# Edits to an antibody Fv directed at a Geobacteraceae redox-active disulfide protein

Target sequence (possibly one domain of the protein): MKIEVLGTGCVDCITLYENTKKALAESGKQGEVLKVVEISSMLKYGITSLPALVIDGQLTCSGKLLSVAEIKGMI

Starting Fv, heavy and light variable domains: VH: QVQLQQSGPELVRPGVSVKISCKGSGYTFRRHGMHWVKQSHAESLEWIGVIFTFIGYTNYNQKFKDKATMTVDISSSTAYLELARLTSEDSAIYYCARGSSNSRGLLYWGQGTLVTVSS VL: DIVMTQTPKFLLVSAGDKVTITCKASQSIDNQLTWYQQKPGQSPKLLIYYASNRHAGVPDRFTGSGYGTDFTFTISTVQAEDLAVYFCQQSDSLPFTFGGGTKVEIK

The predicted pose of the binder on its target:
């Protein structure tokens, strides 16, 4: 699976990225977590709330700081 | 209980500018972009643009880039739309809107601000 | 820009009738389509997201379907309170674009 964390380097965005990495590791599932900081990528996805979580090309959540447990429930 | 409260109606003369406010409450304002939508009549909705509130970056519909200016004041949780060099074609209801966390749709809307440009 | 062609522009129906509204996108938008209801004097209200998902609290009589370019919105048994203008909107890419609206009136 491919997980993209969209954000501009704010504390919320950094925290979501770290929580997502931990959630994937704890799930035992195969995949990668990418940090996406480019405005062009946010516009491509039509995303206007940050931080955002995109799983396998699907926006799953935006404008919320998800916990490790919440992310594990989505993957 | 996300709420978007807009400023009141404006009656203005051609050639002047107007600035509309939209105060957001019930959510973390900096995390959500603010969209603006023009309604010229009952069957006409046009997306003006969005401002990414935290970073201040704007994306405008090209049709409106020389007409509209979007700004935010994060400390007051307020977004602004300024409309320049008004003509009768700018007479409309202007909405602010916030997106859903679960989709890209516009879930929360202000009550609208009527702008009337008199001759 | 993605052009959204919405038909019909106007429907006059009786309570209990089925209403069908279509939107056609000028290019594929996958499932990135939203349906709104706007009652007289009110702001738009989101009813359907991702083409077919009802927002919380939206009655079962409202349904949406479609993928790609052709989308359908249905009110299975229209009620008097459904008098409104209905809009589709694509959210696949910026600028977001709306259909031209469908005014539904109850005789």
């Amino acid at each position: 699976m491919k997980i993209e964390v969209l954000g501009t380097g704010c504390v919320d965005c950094i925290t979501l990225y770290e929580n997502t990495k931990k959630a994937l590791a704890e799930s035992g599932k195969q995949g990668e977590v990418l940090k996406v900081v480019e405005i062009s990528s946010m516009l491509k996805y039509g995303i206007t709330s940050l931080p955002a979580l995109v799983i396998d090309g699907q926006l799953t959540c935006s404008g919320k700081l998800l916990s490790v447990a919440e992310i594990k429930g989505m993957i | 209980q996300v709420q978007l409260q807009q400023s009141g109606p404006e009656l203005v003369r051609p050639g002047v500018s107007v600035k509309i406010s939209c105060k957001g409450s019930g959510y973390t304002f900096r995390r959500h972009g603010m969209h603006w939508v023009k309604q010229s009549h009952a069957e006409s909705l046009e997306w003006i643009g969005v401002i990414f509130t935290f970073i201040g970056y704007t994306n405008y519909n090209q049709k409106f880039k020389d007409k509209a200016t979007m700004t935010v004041d994060i400390s007051s949780s307020t977004a602004y739309l300024e409309l320049a060099r008004l003509t009768s074609e700018d007479s409309a209801i202007y909405y602010c809107a916030r997106g859903s966390s679960n989709s890209r749709g516009l879930l929360y809307w202000g009550q609208g601000t009527l702008v009337t440009v008199s001759s | 820009d993605i052009v959204m062609t919405q038909t019909p522009k106007f429907l006059l129906v009786s309570a209990g009738d089925k209403v069908t509204i279509t939107c056609k996108a000028s290019q594929s938008i996958d499932n990135q389509l939203t349906w709104y209801q706007q009652k007289p004097g009110q702001s738009p209200k989101l009813l359907i997201y991702y083409a077919s998902n009802r927002h919380a609290g939206v009655p079962d009589r409202f349904t949406g379907s479609g993928y790609g370019t052709d989308f359908t919105f249905t009110i299975s048994t229209v009620q008097a309170e459904d008098l409104a203008v209905y809009f589709c909107q694509q959210s696949d890419s910026l600028p977001f674009t709306f259909g031209g609206g469908t005014k539904v009136e109850i005789k």

The site on the target includes helical residues I39, M42, L43 and Y45, a loop running from G46 to L50, and a strand and turn from Q58 to K64, with T8, C10 and D12 alongside. In the starting design, which is the first lead, the heavy chain supplies the main contacts. Residues are numbered sequentially along each chain, not by an antibody scheme.

Nothing here is measured in a laboratory: the structures are predictions, and each effect is judged from the computed quality of the interface.

## Heavy H32K/S103W

Heavy H32, in CDR-H1, packs against target S49 and G63, hydrogen-bonding to S49 and the G63 backbone. Heavy S103, in CDR-H3, only grazes target L59. The mutant scores far below the starting design and has no reliable pose. A flexible, charged lysine may be a poor substitute for a ring that bridges two target segments, although the bulky tryptophan could also contribute.

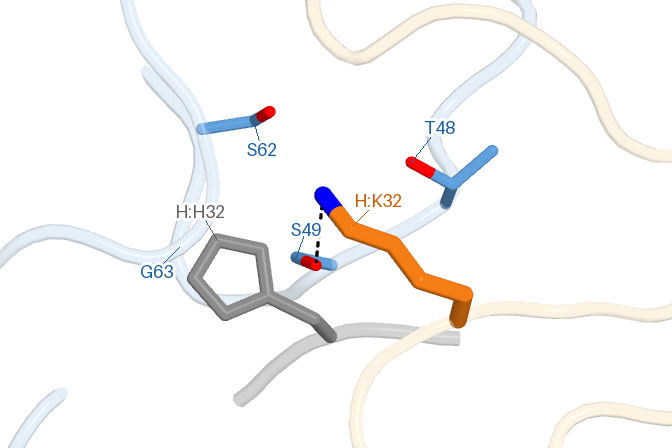
Heavy H32K beside target T48, S49, S62 and G63, with the old side chain gray, the new one orange and target residues blue. In every panel, a dashed line is a polar contact in that particular model; only those that persist from model to model count as bonds in the text.

## Heavy Y57L and light F96L

Heavy Y57, in CDR-H2, rests on target I39 and L43, while light F96, in CDR-L3, brushes target G46. This mutant is a poorer predicted binder than the current lead, and its placement is uncertain. Leucine keeps both positions hydrophobic but may cover less of the target than an aromatic ring.

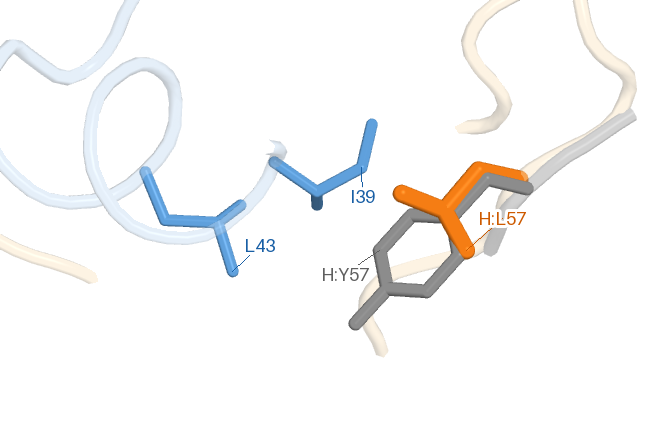
Heavy Y57L, superposed on the lead's pose, with target I39 and L43.

## Heavy R30K/S103F

Heavy R30 forms a salt bridge with target D12, and heavy S103 lies at the margin near target L59. The mutant scores about level with the current lead, which is retained. Neither new residue holds a steady contact, though heavy S101 gains a backbone hydrogen bond to target S62. The lost salt bridge seems dispensable, perhaps because heavy R31 also pairs with D12.

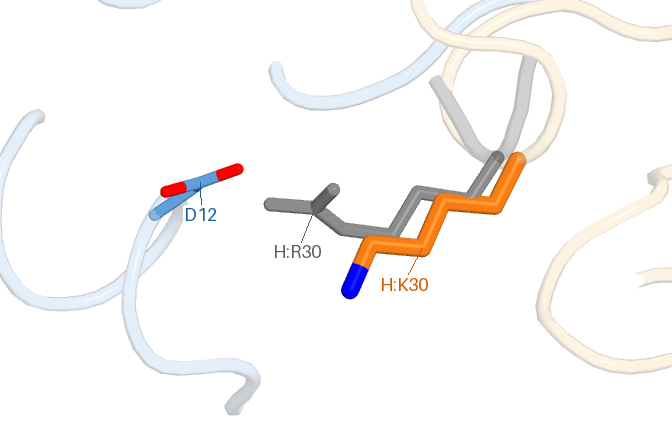
Heavy R30K with target D12.

## Heavy V50S/I55T

Both edits lie in CDR-H2, where heavy V50 packs against target T48 and heavy I55 against target I39. The pair scores below the current lead, and no dependable pose emerges. Each edit replaces hydrocarbon with a hydroxyl-bearing side chain, so lost nonpolar packing is a plausible cause.

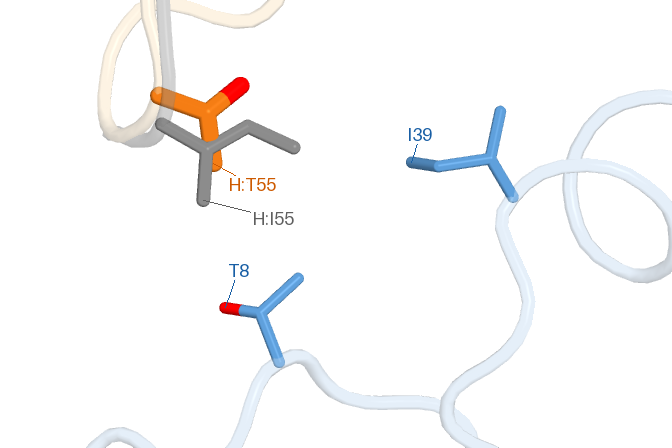
Heavy I55T with target T8 and I39.

## Heavy S101G and light D30G

Heavy S101 hydrogen-bonds to the backbone of target S62 through both its main chain and its hydroxyl, and leans on target K64. Light D30, in CDR-L1, has no persistent contact. The result is a poorer predicted binder that cannot be placed with confidence. Glycine removes the S101 hydroxyl and may loosen either loop.

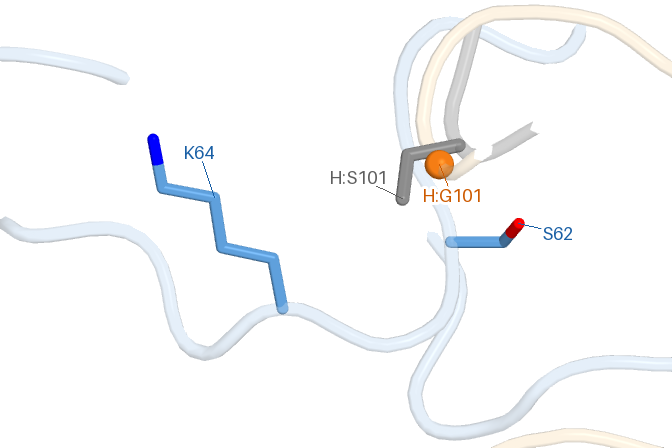
Heavy S101G with target S62 and K64.

## Heavy H32T/F54L

Heavy H32 links target S49 and G63, and heavy F54, in CDR-H2, lies against target C10. With both rings replaced, the mutant scores far below the current lead and lacks a trustworthy pose. Threonine can form hydrogen bonds but is probably too short to span the histidine's partners. The leucine's share of the loss is unknown.

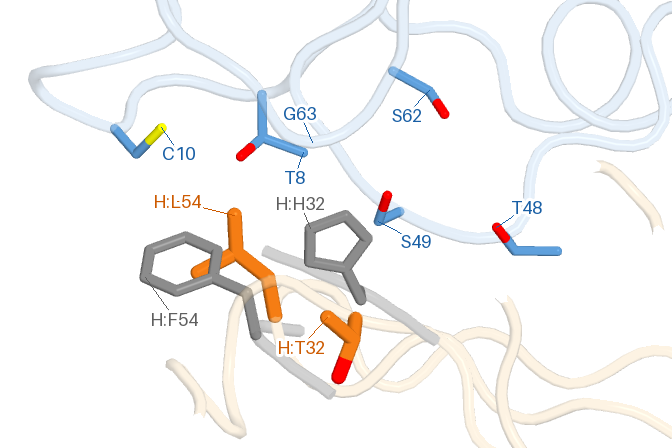
Heavy H32T/F54L with target T8, C10, T48, S49, S62 and G63.

## Heavy H32A and light Y50W

These edits remove the heavy H32 ring from target S49 and G63 and enlarge light Y50, a CDR-L2 residue that skims target Q58 and L59. The mutant is a much poorer predicted binder, again without a reliable pose. Lysine, threonine and alanine at heavy 32 all accompany large losses, which suggests that histidine's shape and hydrogen bonding matter, although none is tested alone.

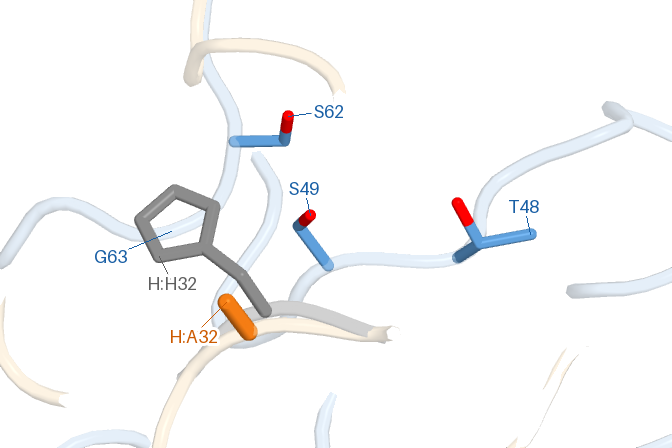
Heavy H32A, superposed on the lead's pose, with target T48, S49, S62 and G63.

## Heavy R30Y/G33Q

Heavy R30 pairs with target D12, and heavy G33 makes a main-chain hydrogen bond with the backbone of target T48. This combination falls far below the current lead, leaving the pose unresolved. Since the R30 salt bridge is lost without apparent cost in the lysine mutant, glutamine is the likelier culprit. It may crowd a spot where the backbones meet.

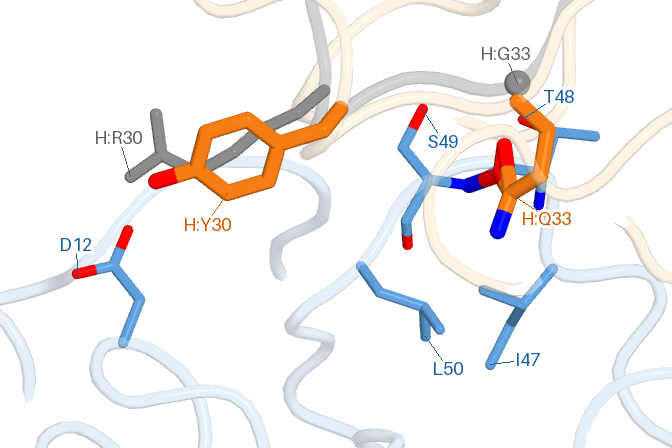
Heavy R30Y/G33Q with target D12, I47, T48, S49 and L50.

## Heavy G99P and light D92S

Heavy G99, at the start of CDR-H3, has no stable target contact, and light D92, in CDR-L3, just reaches target K44. The mutant scores far above the starting design and becomes the current lead, carrying both edits forward. Heavy P99 lightly touches target T48 and S49, and light S92 grazes target K44, Y45 and G46. Such faint contacts do not explain the gain. Proline may hold CDR-H3 in a suitable shape, but its effect cannot be separated from the serine's.

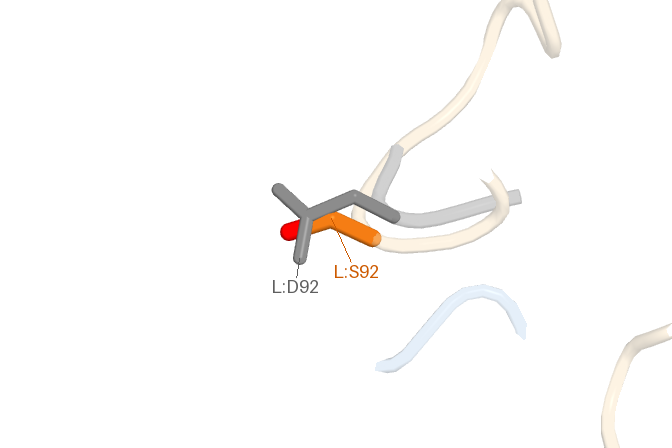
Light D92S, with no target residue close enough to be drawn.

## Heavy S101K/N102L

Heavy S101 engages the target S62 backbone and K64, while its neighbor heavy N102 brushes target L59 and T60. The mutant is a poorer predicted binder than the current lead. Heavy L102 keeps the same marginal contacts. Heavy K101 retains the main-chain bond but loses the side-chain bond and the K64 packing, and heavy H32 loses its bond to target G63. These losses probably matter, and a lysine near K64 may add charge repulsion.

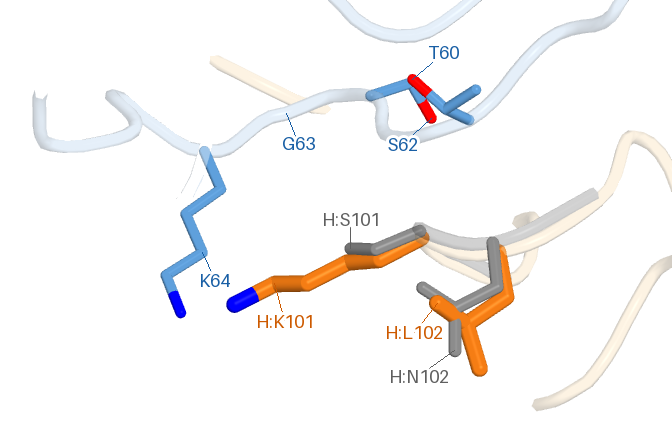
Heavy S101K/N102L with target T60, S62, G63 and K64.

## Heavy G33R/F54S

Heavy G33 meets the backbone of target T48, and heavy F54 now only skims target T8. The mutant scores far below the current lead, with no convincing placement. Arginine, like glutamine, is probably too large for position 33, though the serine may add to the loss.

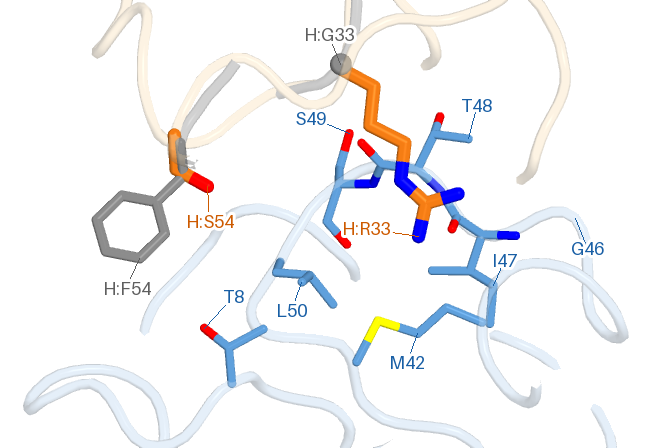
Heavy G33R/F54S, superposed on the lead's pose, with target T8, M42, G46, I47, T48, S49 and L50.

## Heavy F54M and light D30S

Heavy F54 sits at the edge of the interface by target T8, and light D30 makes no lasting contact. This mutant scores above the current lead and replaces it, with both edits kept. Neither new side chain touches the target consistently. However, heavy F52 gains packing on target I39 and L50, while heavy I55 loses its packing on I39. A flexible methionine may let CDR-H2 settle differently, but the evidence is indirect and the light-chain edit could contribute.

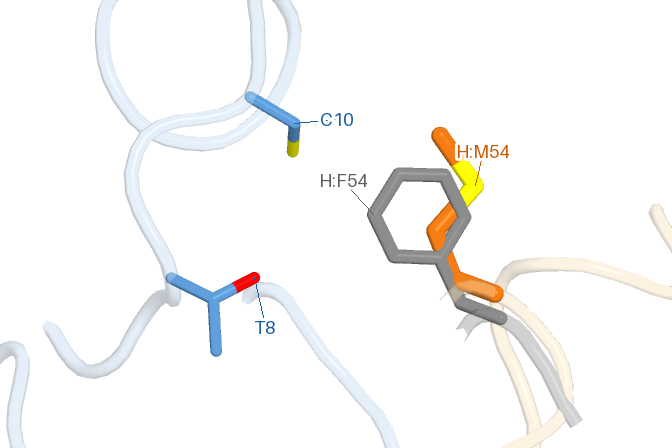
Heavy F54M with target T8 and C10.

## Heavy G33S/S101N

Both positions bond to the target's main chain, heavy G33 at T48 and heavy S101 at S62, with S101 also resting on target K64. The outcome is a much poorer predicted binder. Heavy S33 packs on and hydrogen-bonds to T48 and also bonds to target S49, but the backbone pairing with T48 is gone. Heavy N101 keeps bonding to S62 but leaves K64. Heavy R104 and light L94 lose packing on target I47 and G46, respectively, while heavy I55 gains target T8. Even a small side chain at 33 may displace the target loop.

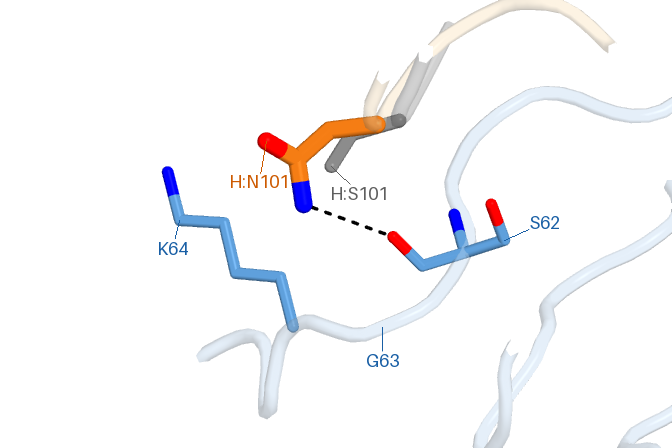
Heavy S101N with target S62, G63 and K64.

## Heavy S103D and light S92N

Heavy S103 is barely in reach of target L59, and light S92 grazes target K44, Y45 and G46. The mutant scores far below the current lead. Light N92 has no steady contact, whereas heavy D103 packs on target I47 and hydrogen-bonds to target T48 and S62. CDR-H2 contacts rearrange: some form with target T8, I47 and L50, but heavy F52 leaves target I39, and heavy Y57 and N59 leave target L43. The new polar bonds may come at the expense of hydrophobic packing, and burying a carboxylate is generally costly.

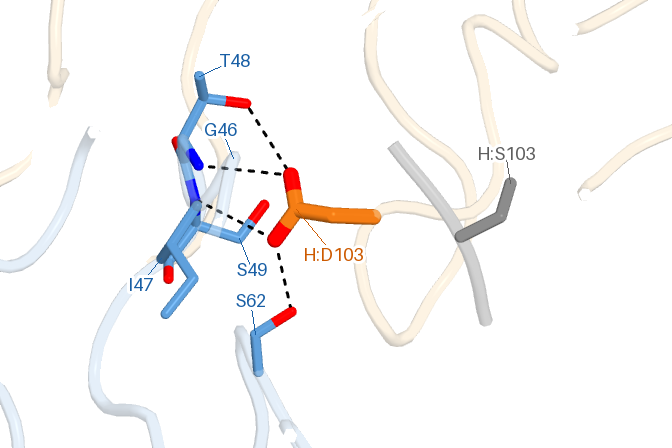
Heavy S103D, with the earlier binder superposed on the mutant's pose, beside target G46, I47, T48, S49 and S62.

## Heavy G33R and light S93H

Heavy G33 pairs with the target T48 backbone, and light S93, in CDR-L3, lightly touches target K44. Predicted binding is far poorer than for the current lead, and the pose is uncertain. G33R has now given a large loss with different partners, strengthening the inference that this position has no room for a side chain.

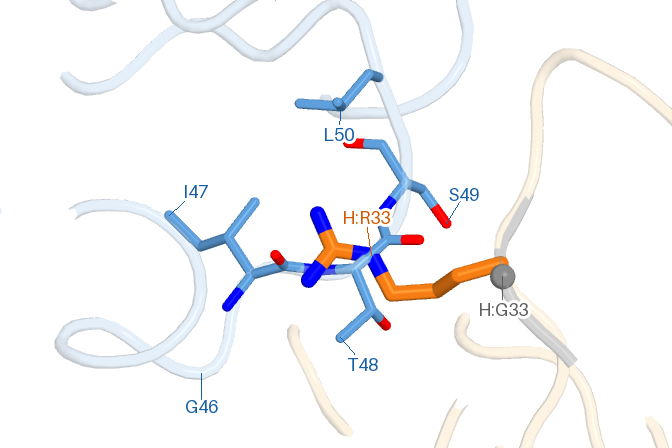
Heavy G33R, superposed on the lead's pose, with target G46, I47, T48, S49 and L50.

## Heavy I55F/S101A

Heavy I55 makes only glancing contact with target T8 and I39, while heavy S101 holds target S62 and K64. The mutant scores below the current lead. Heavy F55 packs on target T8, I39 and L50. Heavy A101 keeps main-chain bonding to S62 but loses the hydroxyl's bond and the K64 contact. The added packing may not offset those losses, or the larger ring may itself fit poorly.

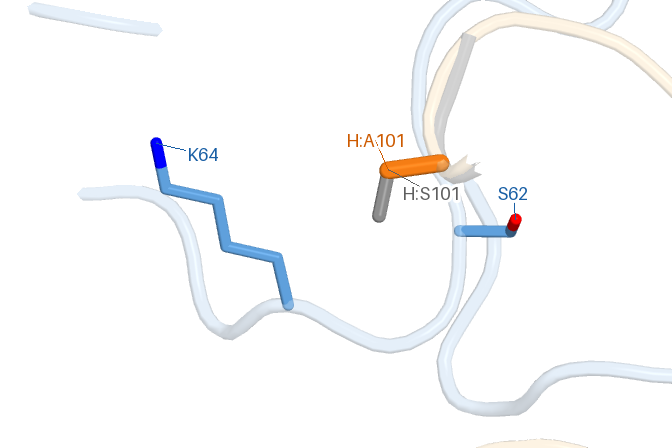
Heavy S101A with target S62 and K64.

## Heavy F52Y/R104N

Heavy F52 lies among target I39, M42, L43, T48 and L50. Heavy R104, in CDR-H3, packs along target Y45, G46 and I47 and bonds to the Y45 backbone. The mutant is a better predicted binder and becomes the current lead. Heavy Y52 keeps most of the ring's packing, exchanges L50 for I47, and hydrogen-bonds to the I47 backbone. Heavy N104 packs on G46 and bonds to the backbones of Y45 and G46. Heavy I55 gains packing on target T8, while light L94 loses it on G46. Both edits plausibly help by satisfying main-chain polar groups, but neither is isolated.

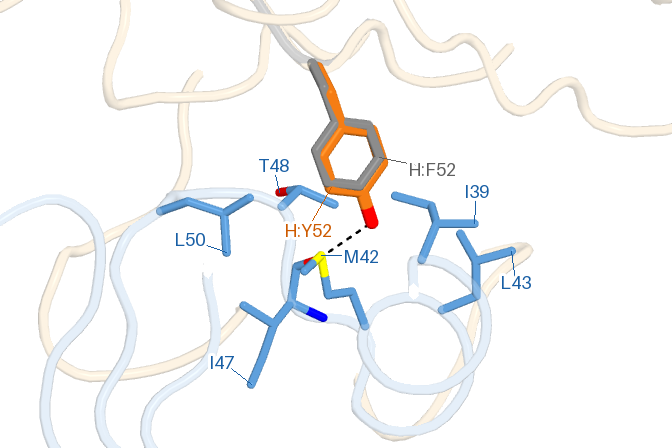
Heavy F52Y with target I39, M42, L43, I47, T48 and L50.

## The resulting design

The best design carries heavy F52Y/F54M/G99P/R104N and light D30S/D92S. It scores far above the start, and its interface is predicted with confidence.

Final sequences: VH: QVQLQQSGPELVRPGVSVKISCKGSGYTFRRHGMHWVKQSHAESLEWIGVIYTMIGYTNYNQKFKDKATMTVDISSSTAYLELARLTSEDSAIYYCARPSSNSNGLLYWGQGTLVTVSS VL: DIVMTQTPKFLLVSAGDKVTITCKASQSISNQLTWYQQKPGQSPKLLIYYASNRHAGVPDRFTGSGYGTDFTFTISTVQAEDLAVYFCQQSSSLPFTFGGGTKVEIK

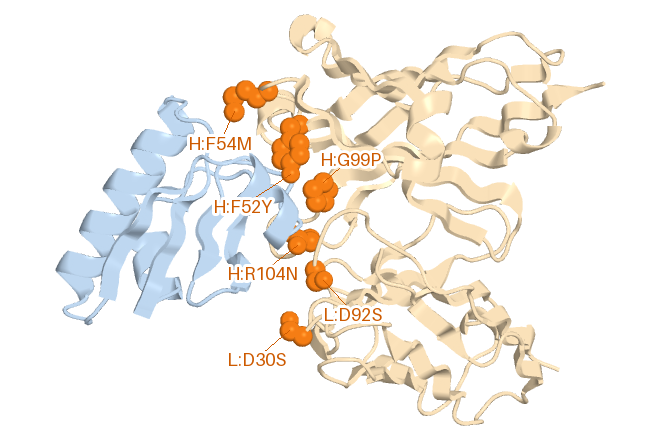
The final complex, with the target pale blue, the binder pale orange and side chains that differ from the start as orange spheres.

## What the predictions favor at this site

Because every mutant pairs edits, preferences at individual positions remain inferences.

The predictions favor close backbone contact with the target's G46–L50 loop. Heavy 33 is best left as glycine, with heavy H35 and V50 against target T48 and heavy H32 bridging target S49 and G63. Heavy S101 supplies a small hydroxyl for the target S62 backbone and rests on K64. Every mutant that replaces heavy H32, G33 or S101 scores lower.

The hydrophobic patch at target I39, M42 and L43 suits aromatic residues at heavy 52 and 57, supported by heavy N59 and light L94. Tyrosine at heavy 52 and asparagine at heavy 104 also reach the target backbone from Y45 to I47. At the rim, heavy R31 and R30 pair with target D12, although the R30 bridge appears expendable, and heavy M54 rests on target C10 in the final model.

Heavy P99 with light S92, and heavy M54 with light S30, are favored as pairs despite little direct contact when introduced. The predictions argue against any side chain at heavy 33 and, more tentatively, against polar replacements at heavy 50 and 55 or aspartate at heavy 103. New contacts appear to be of little value when they disturb the backbone pairing or the packing on target L43.